User: The target is a DUF4411 domain-containing protein from Brevundimonas sp.

Target sequence: MFLIDANCLITAHNHYYPTNRVPEYWAWIAHHAKAGRLKMPVEIYEEIAVGMNDAEKDLLFGWIKSTGIKNDLVLGEECDLESVQNILLNGYAADLTEIELAKIGRDPFLIAYGRADPAGRCVVTHEQSAKDAKRSKRKIPDVCAQFDVPCCSFWQLLRKLDFKTSWAA

Starting antibody Fv, numbered sequentially along each chain: VH: EVQLVESGGGLVQPGGSLRLSCAASGFKIEYANIHWVRQAPGKGLEWVSAIYGRYLLKYYADSVKGRFTISRDNSKNTLYLQMNSLRAEDTAVYYCARAIISESEETVYFDVWGQGTLVTVSS VL: DIQMTQSPSSLSASVGDRVTITCQASQDIDDALNWYQQKPGKAPKLLIYDADSLHTGVPSRFSGSGSGTDFTFTISSLQPEDIATYYCQQGASSFPTFGQGTKVEIK

A model of the two together, with the target as the first chain:
């Protein structure tokens, strides 16, 4: 199972696979979501729904609603909040400010869901490792490594699930 | 309309307990950062406690740590402050306030305040 | 904790006067300073955030300036409805702190 955030889909739409030009990619996303191989944590989905003033998140939310894939895409598992708080405390900092927490966003939920089953789950991110980064600036790959959570790039996701425009043929 | 309404204040003896409520409307407290700020009679404003959004991270001023517990009920859109082992110096009007991060992301300010609820700790 | 020292503690002025209140932070807080008005028996009301940004619906006679450790709040022409206590607040750290307040009265 691959765990994704909103940016994995937003970046794909804006830079690689626009919905009006490469509809095969978005059908492929829906297919793997139905199969249980691709999931978005509910806390990240909720962030898309609340962020109505963000045009890119509004577009993604509209696509999810129009295709009816919410129940297939969204991970319905209850989050381990103790794990989320541990990742914030020990992965980022013990005394995070309100501003730092906002910059971290929902990343600790993504990592915590990965930590719940590290043998069967991999966190997907566009972030690149920055070993010198501290506090709220720490990158998802580095925090995942600290907590023994498998992490891969968006490009590794495409290769591991064998995306091609003829995938449905 | 965004509103915060405190309740549950009253007269209590030293060593007693009281639970304050802060009912929110016009937004979901689940996604907000809400603080308690108090004001002793004739004195200035003193920060007391905060609870942060979906994380349920809870922060307390040293003066109340171990005695006060902040919590919330998302289904009632309501924040609580459980106050135990109350002392005379806890006598104050208690406000709840919503914290906003400025667009510059450099400051946190309080854009909405409740009307306050008076807690009096007296023999 | 970042301590905020407000000056003066009280002042009296005539209607139409220019009123100035200062606030000093114990360490550099860049522009992370906010100003509130509190009328007797009421909750505080935000006037200014980010040192100099006027909150929606606040009259233009209110202004703020400063950066770093030294900040100034000004009422350009004092009105009868401006009788209140004014507080500065730093929003730079995990633990917001307030100045002691300045009580403004009409002569």
């Amino acid at each position: 199972m691959f765990l994704i955030d909103a940016n994995c889909l937003i970046t794909a739409h804006n830079h690689y696979y626009p919905t009006n030009r490469v509809p095969e990619y978005w059908a492929w996303i829906a297919h793997h979501a139905k199969a249980g191989r691709l999931k978005m944590p509910v806390e990240i989905y909720e962030e898309i729904a609340v962020g109505m003033n963000d045009a890119e998140k509004d577009l993604l939310f509209g696509w999810i609603k129009s295709t009816g894939i919410k129940n297939d895409l969204v991970l319905g598992e209850e989050c381990d909040l103790e794990s989320v708080q541990n990742i914030l405390l020990n992965g980022y900092a013990a005394d995070l400010t309100e501003i730092e927490l906002a910059k971290i966003g929902r990343d600790p939920f993504l990592i915590a869901y990965g930590r719940a089953d590290p043998a069967g789950r991999c966190v997907v991110t566009h972030e690149q490792s920055a070993k010198d980064a501290k506090r709220s600036k720490r990158k998802i790959p580095d925090v995942c490594a600290q907590f023994d959570v498998p992490c891969c790039s968006f490009w590794q996701l495409l290769r591991k699930l064998d995306f091609k425009t003829s995938w449905a043929a | 309309e965004v509103q915060l309404v405190e309740s549950g204040g009253g007269l209590v003896q030293p060593g007693g307990s009281l639970r304050l409520s802060c009912a929110a409307s016009g937004f979901k407290i689940e996604y907000a950062n809400i603080h308690w700020v108090r004001q002793a009679p004739g004195k200035g404003l003193e920060w007391v406690s905060a609870i942060y959004g979906r994380y349920l991270l809870k922060y307390y001023a040293d003066s109340v740590k171990g005695r006060f517990t902040i919590s919330r009920d998302n289904s009632k859109n309501t924040l609580y402050l459980q106050m135990n082992s109350l002392r005379a110096e806890d006598t104050a009007v208690y406000y709840c306030a919503r914290a906003i991060i400025s667009e510059s992301e450099e400051t946190v300010y309080f854009d909405v305040w409740g009307q306050g609820t008076l807690v009096t700790v007296s023999s | 904790d970042i301590q905020m020292t407000q000056s003066p503690s009280s002042l009296s002025a005539s209607v139409g006067d220019r009123v100035t209140i200062t606030c000093q932070a114990s360490q550099d807080i860049d522009d992370a300073l906010n100003w509130y008005q509190q009328k007797p028996g009421k909750a505080p009301k935000l006037l200014i955030y980010d040192a100099d940004s006027l909150h929606t619906g606040v009259p233009s006679r209110f202004s703020g300036s400063g950066s770093g450790t030294d900040f100034t709040f000004t009422i350009s022409s004092l009105q009868p409805e401006d009788i209140a206590t004014y507080y500065c607040q730093q929003g730079a750290s995990s633990f917001p702190t307030f100045g002691q307040g300045t009580k403004v009265e009409i002569k």

Expert: All structures and outcomes here come from computed predictions of the interface, not from measurements.

User: The first variant changes H:Tyr55 to Ile and H:Tyr59 to Ile (H: and L: mark the antibody's chains; target residues have no prefix). In CDR-H2, H:Tyr55 lies against Leu88, Leu101 and Phe109, and both tyrosines hydrogen-bond to the target's backbone. Is affinity enhanced over the start?

Expert: No, predicted affinity is greatly diminished. No reliable pose emerges, so the cause is uncertain, though isoleucine lacks both tyrosine's reach and its hydroxyl.

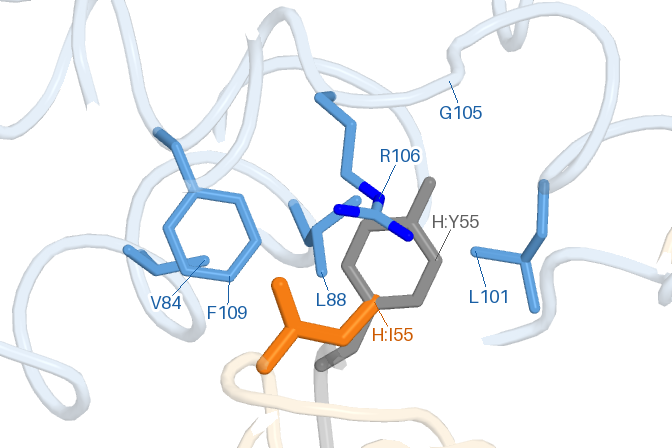
H:Tyr55 to Ile, with the old side chain gray, the new one orange, and target residues including Leu88, Leu101 and Phe109 blue. Only one of the repeated predictions is pictured each time, with dashes for its possible hydrogen bonds; the text goes by what most predictions agree on, which may be fewer bonds.

User: Which way does affinity shift with H:Tyr55 to Leu plus H:Val108 to Glu? The valine, in CDR-H3, rests against Glu98 and Ile99.

Expert: Sharply downward, in the prediction. Again there is no trustworthy pose. Leucine cannot supply the tyrosine's side-chain hydrogen bonds, and the new glutamate may repel Glu98.

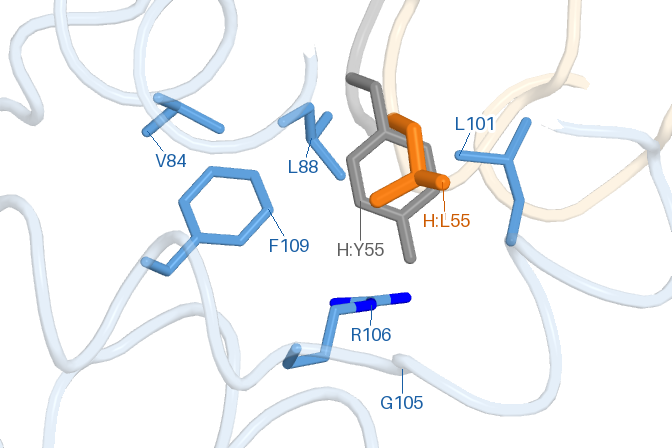
H:Tyr55 to Leu, overlaid on the earlier pose, with Leu88, Leu101 and Phe109.

User: Are H:Tyr52 to Trp, H:Arg54 to Thr and H:Glu105 to Asp beneficial together? H:Tyr52 contacts Glu98 and Leu101, H:Arg54 forms salt bridges with Glu43 and Glu46, and H:Glu105 grazes Ile99 and Lys103.

Expert: No, they are predicted to be detrimental. Tryptophan adds a hydrogen bond to Glu98, but threonine keeps only a contact with Phe109, and aspartate has no steady partner. Losing the salt bridges, along with hydrogen bonds elsewhere to the Leu101 and Asp95 backbones, may outweigh the gain.

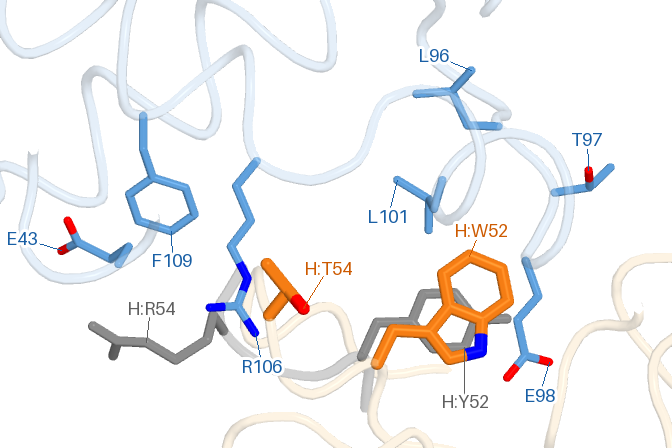
H:Arg54 to Thr and H:Tyr52 to Trp, with Glu43, Glu98, Leu101 and Phe109.

User: Does H:Val108 to Ser alone, beside Glu98 and Ile99, help or hurt?

Expert: Neither, as modelled, so the start remains the running best. Serine gives up Ile99 and hydrogen-bonds to Glu98, plausibly an even trade.

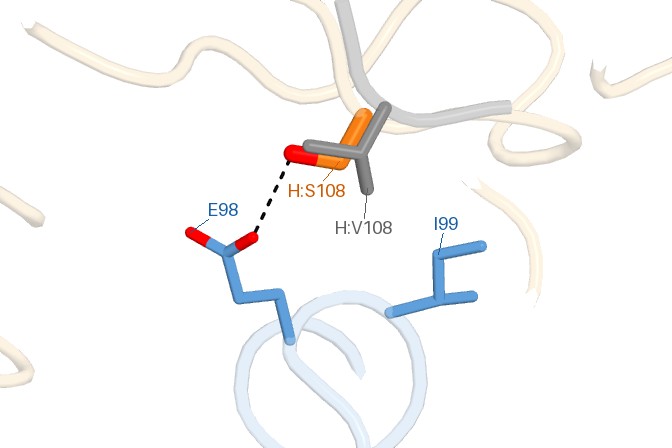
H:Val108 to Ser, with Glu98 and Ile99.

User: H:Leu56 in CDR-H2 leans on Leu81. Does H:Leu56 to Val enhance affinity?

Expert: No, predicted affinity is comparable. Valine still reaches Leu81 and its backbone bonds to Gln85, suggesting that leucine's extra length is dispensable.

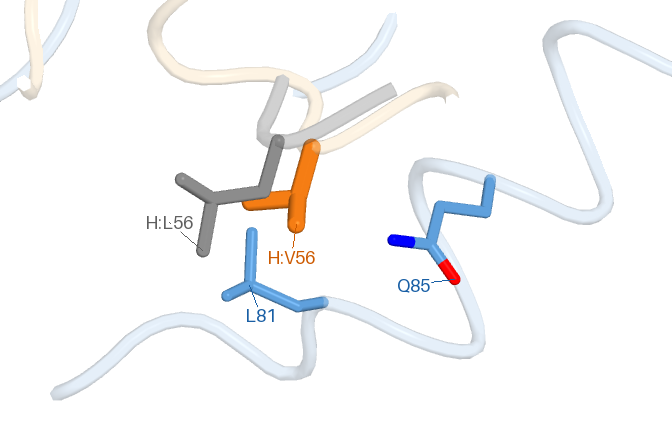
H:Leu56 to Val, with Leu81 and Gln85.

User: L:Pro96 in CDR-L3 has no lasting target contact. Predict how L:Pro96 to Lys shifts affinity.

Expert: Upward; affinity likely rises, and this variant becomes the running best. Lysine forms a salt bridge with Glu98. That glutamate also gains contact with H:Ile101 and trades a hydrogen bond from H:Asn33 for one from H:Tyr52. The likely benefit is a long, positive side chain balancing a negative charge within the interface.

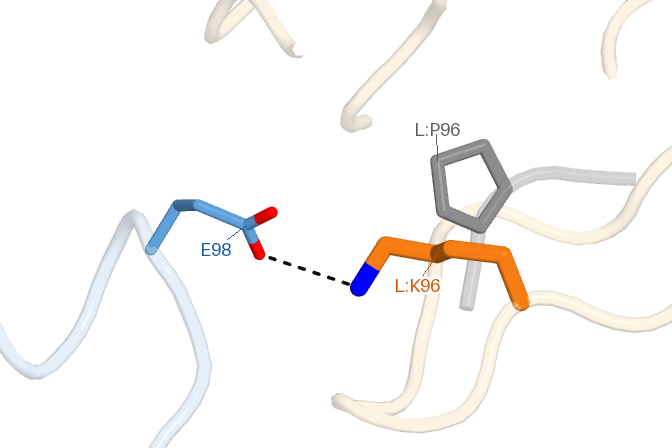
L:Pro96 to Lys, with Glu98.

User: Can H:Tyr31 to Phe, H:Tyr55 to Asn and L:Ser93 to His be regarded as beneficial? H:Tyr31 now skims Glu46 and Arg106, H:Tyr55 covers the patch around Leu88, and L:Ser93 brushes Thr97.

Expert: No, the set is computed to be inconsequential and is not kept. Neither phenylalanine nor asparagine holds a contact, and histidine only grazes Asp95 and Thr97. H:Tyr52 picks up Leu96 and Thr97 while H:Leu56 picks up Val84, but the contacts do not really explain why losing H:Tyr55 is tolerated here.

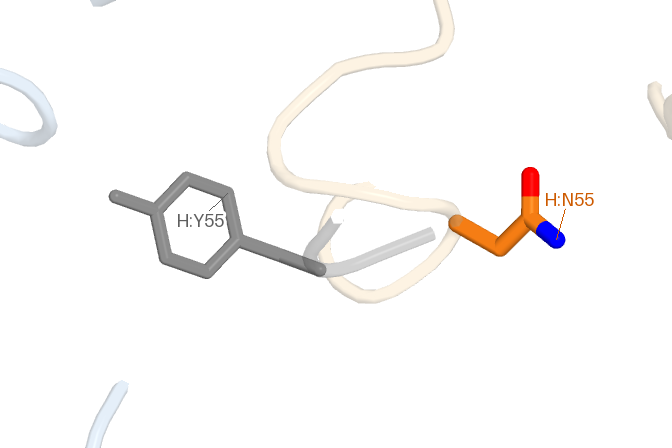
H:Tyr55 to Asn, with the earlier binder overlaid on the new pose and no target residue near enough to draw.

User: Do H:Tyr31 to Val, H:His35 to Arg and H:Leu56 to Phe help or hurt? H:Tyr31 is peripheral, H:His35 in CDR-H1 hydrogen-bonds to Glu98, and H:Leu56 meets Leu81 and Gln85.

Expert: They hurt predicted binding badly. Valine has no steady partner, arginine forms a salt bridge with Glu98, and phenylalanine keeps Leu81 but loses Gln85. H:Tyr59 also lets go of Asp95 and Leu96. The bulkier residues may displace their neighbours, though no single change can be blamed.

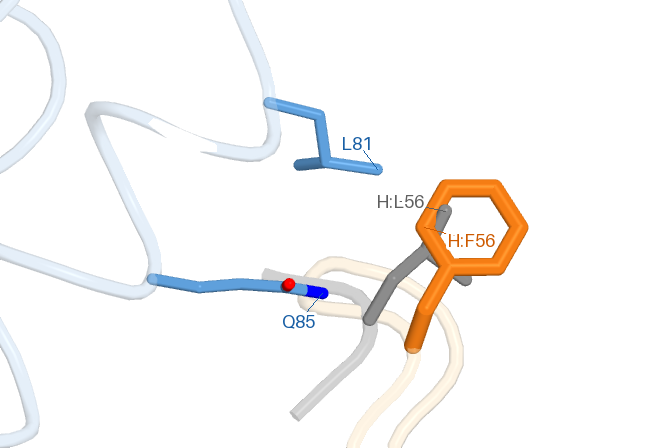
H:Leu56 to Phe, with Leu81 and Gln85.

User: Does combining H:Tyr31 to Asp, H:Arg54 to Ile and H:Leu56 to Ala enhance affinity? The tyrosine skims Glu46 and Arg106, the arginine engages Glu43, Glu46 and Phe109, and the leucine meets Leu81 and Gln85.

Expert: Yes, predicted affinity is enhanced, and all three join the running best. Aspartate sits just within reach of Arg106, isoleucine retains Phe109 without the salt bridges, and alanine keeps the backbone bond to Gln85. H:Tyr55 gains Val84 and Pro108 while losing its hydrogen bond to Leu101. Smaller neighbours may let that ring settle, and aspartate may suit the positive Arg106, but the contributions cannot be separated.

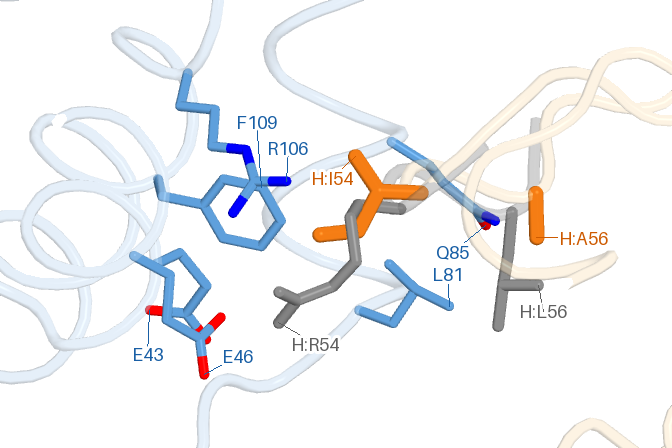
H:Arg54 to Ile and H:Leu56 to Ala, with Glu43, Glu46, Leu81, Gln85 and Phe109.

User: H:Thr107 in CDR-H3 only brushes Ile99. Which way does H:Thr107 to Ala move affinity?

Expert: Neither way; predicted affinity is unchanged, and threonine stays. Alanine makes the same faint contact, so this side chain probably contributes little.

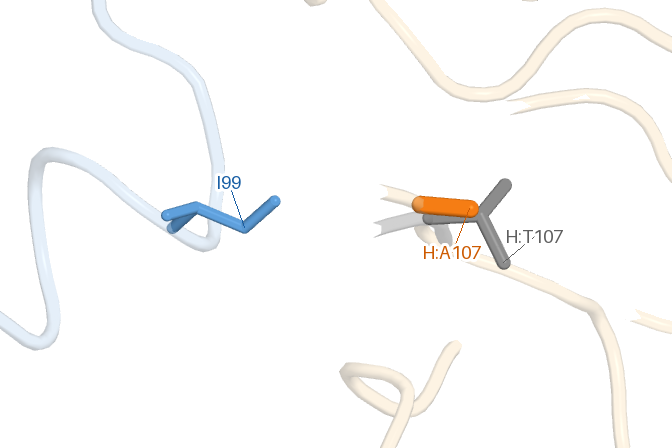
H:Thr107 to Ala, with Ile99.

User: Are H:Tyr52 to Lys and H:Val108 to Arg beneficial? Both current residues flank Glu98, the tyrosine also touching Leu101 and the valine Ile99.

Expert: No, the pair is predicted to be severely detrimental. With no dependable pose, one can only infer that more positive charge crowds Glu98, already paired with L:Lys96, or suits the nonpolar Ile99 and Leu101 poorly.

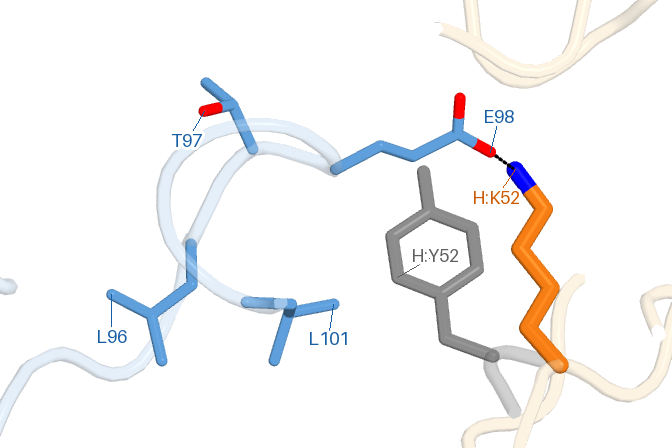
H:Tyr52 to Lys, with Leu96, Thr97, Glu98 and Leu101.

User: Does H:Tyr55 to Ile on its own help or hurt? The tyrosine now contacts Val84, Leu88, Leu101, Pro108 and Phe109, with hydrogen bonds to Gln85 and Gly105.

Expert: It hurts modelled binding greatly. Isoleucine retains only Leu88 and Phe109, without the hydrogen bonds. This isolated change suggests that being hydrophobic is not enough to replace the broad ring and its hydroxyl.

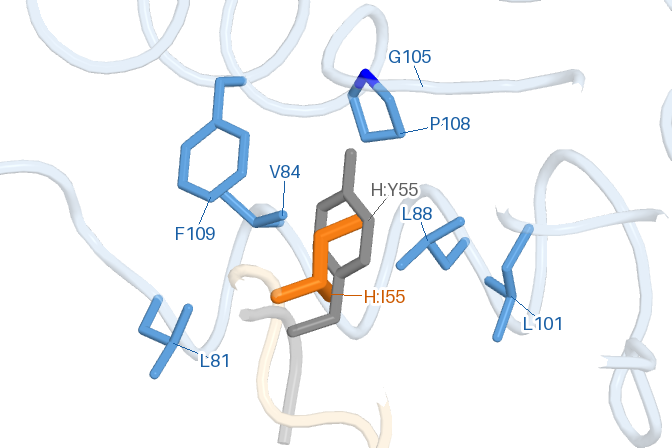
H:Tyr55 to Ile, with Val84, Leu88, Leu101, Gly105, Pro108 and Phe109.

User: Do H:Asp31 to Leu, L:Ser93 to His and L:Lys96 to Tyr enhance affinity? The aspartate grazes Arg106, the serine grazes Thr97, and the lysine pairs with Glu98.

Expert: No, expected affinity is diminished. Leucine reaches Val50, histidine holds no contact, and tyrosine offers Glu98 a neutral hydrogen bond. Losing the salt bridge is a plausible cause, though H:Tyr55 also loses Leu101 and H:Ala56 loses Gln85.

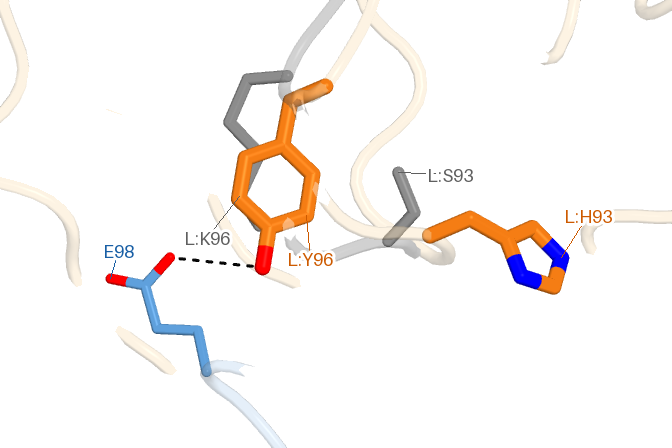
L:Lys96 to Tyr and L:Ser93 to His, with Glu98 and the earlier binder overlaid on the new pose.

User: Predict the shift from H:Tyr52 to Phe, H:Ile101 to Thr and L:Ser93 to Asn. The tyrosine hydrogen-bonds to Glu98, the isoleucine in CDR-H3 lies against Glu98 and Ile99, and the serine brushes Thr97.

Expert: Affinity is likely unchanged, and the running best stands. Phenylalanine contacts Thr97, Glu98 and Leu101, threonine keeps Ile99, and asparagine remains marginal. The hydrogen bond from H:Tyr52 appears expendable.

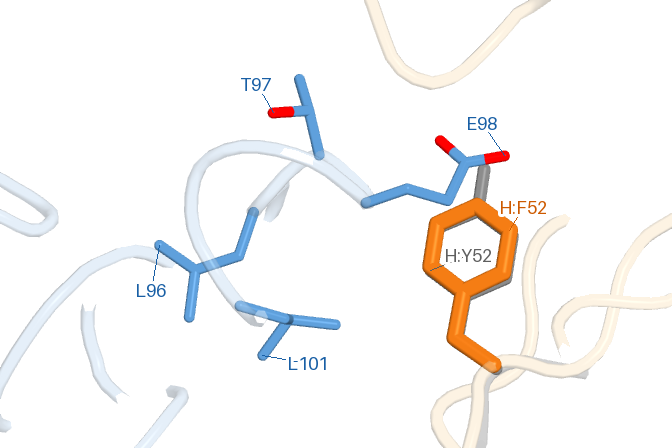
H:Tyr52 to Phe, with Thr97, Glu98 and Leu101.

User: Can H:Glu30 to Lys with H:Tyr52 to Leu be regarded as beneficial? The glutamate in CDR-H1 has no stable contact, while the tyrosine sits against Glu98 and Leu101.

Expert: Yes, the pair is predicted to be beneficial and enters the running best. Lysine lightly touches Glu46, and leucine keeps Glu98 and Leu101 without the hydrogen bond. Reversing the charge near Glu46 may help, as may a more compact fit at H:52, but neither change is tested alone.

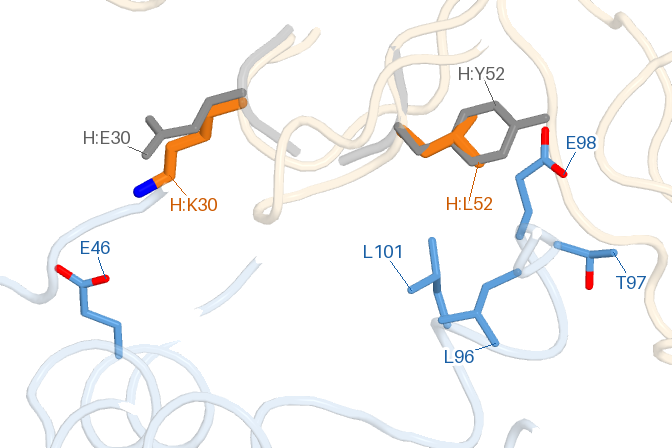
H:Tyr52 to Leu and H:Glu30 to Lys, with Glu46, Glu98 and Leu101.

User: Do H:Ile54 to Asn and H:Tyr59 to Leu help or hurt? The isoleucine rests on Phe109, and the tyrosine contacts Asp95 and bonds to the Leu96 backbone.

Expert: They hurt predicted binding. Asparagine touches Arg106 and Phe109, but leucine has no steady partner, and H:Leu57 loses Leu88. The cost could come from the missing tyrosine contacts or from placing a polar amide against Phe109.

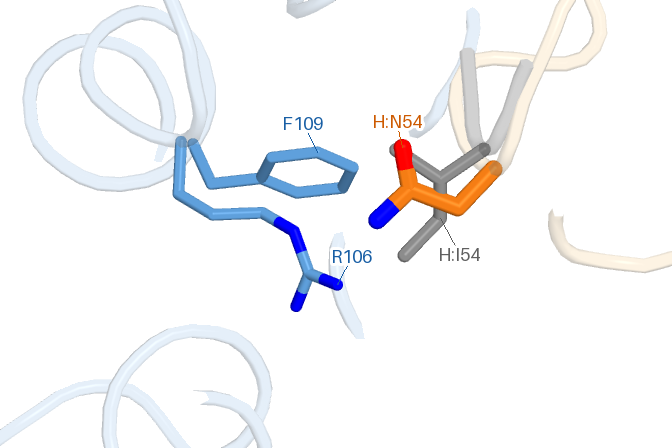
H:Ile54 to Asn, with Arg106 and Phe109.

User: Which design is best overall?

Expert: The one carrying H:Glu30 to Lys, H:Tyr31 to Asp, H:Tyr52 to Leu, H:Arg54 to Ile, H:Leu56 to Ala and L:Pro96 to Lys. Its predicted binding is far better than the start's, and its interface is confidently modelled.

Final sequence: VH: EVQLVESGGGLVQPGGSLRLSCAASGFKIKDANIHWVRQAPGKGLEWVSAILGIYALKYYADSVKGRFTISRDNSKNTLYLQMNSLRAEDTAVYYCARAIISESEETVYFDVWGQGTLVTVSS VL: DIQMTQSPSSLSASVGDRVTITCQASQDIDDALNWYQQKPGKAPKLLIYDADSLHTGVPSRFSGSGSGTDFTFTISSLQPEDIATYYCQQGASSFKTFGQGTKVEIK

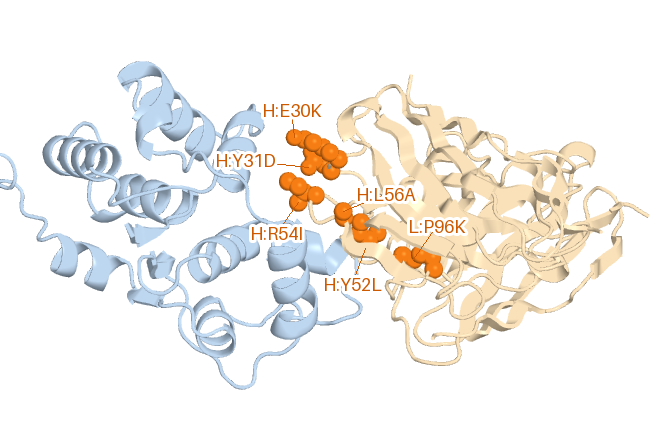
The final complex, with the target pale blue, the binder pale orange, and side chains that differ from the start as orange spheres.

User: What does this target want from a binder?

Expert: The predictions favor covering the helical, hydrophobic surface of Val84, Leu88, Leu101, Pro108 and Phe109 with CDR-H2. That means tyrosine at H:55 and medium-sized nonpolar side chains at H:52, H:54 and H:57. Alanine suffices at H:56, which bonds through its backbone.

They also favor giving Glu98 a positive partner, L:Lys96, supported by a hydrogen bond from H:His35 and packing from H:Ile101 and H:Val108. H:Tyr59 and L:Ser94 hold the backbone of the adjacent Asp95 and Leu96 loop. At the rim, the best model matches charges, with H:Asp31 forming a salt bridge to Arg106 and H:Lys30 near Glu46.

The predictions argue against aliphatic replacements for H:Tyr55, although asparagine is tolerated in one combination. On the weaker evidence of combined changes, they also discourage removing H:Tyr59 or L:Lys96, placing charges at H:52 or H:108, and adding bulk at H:35 and H:56.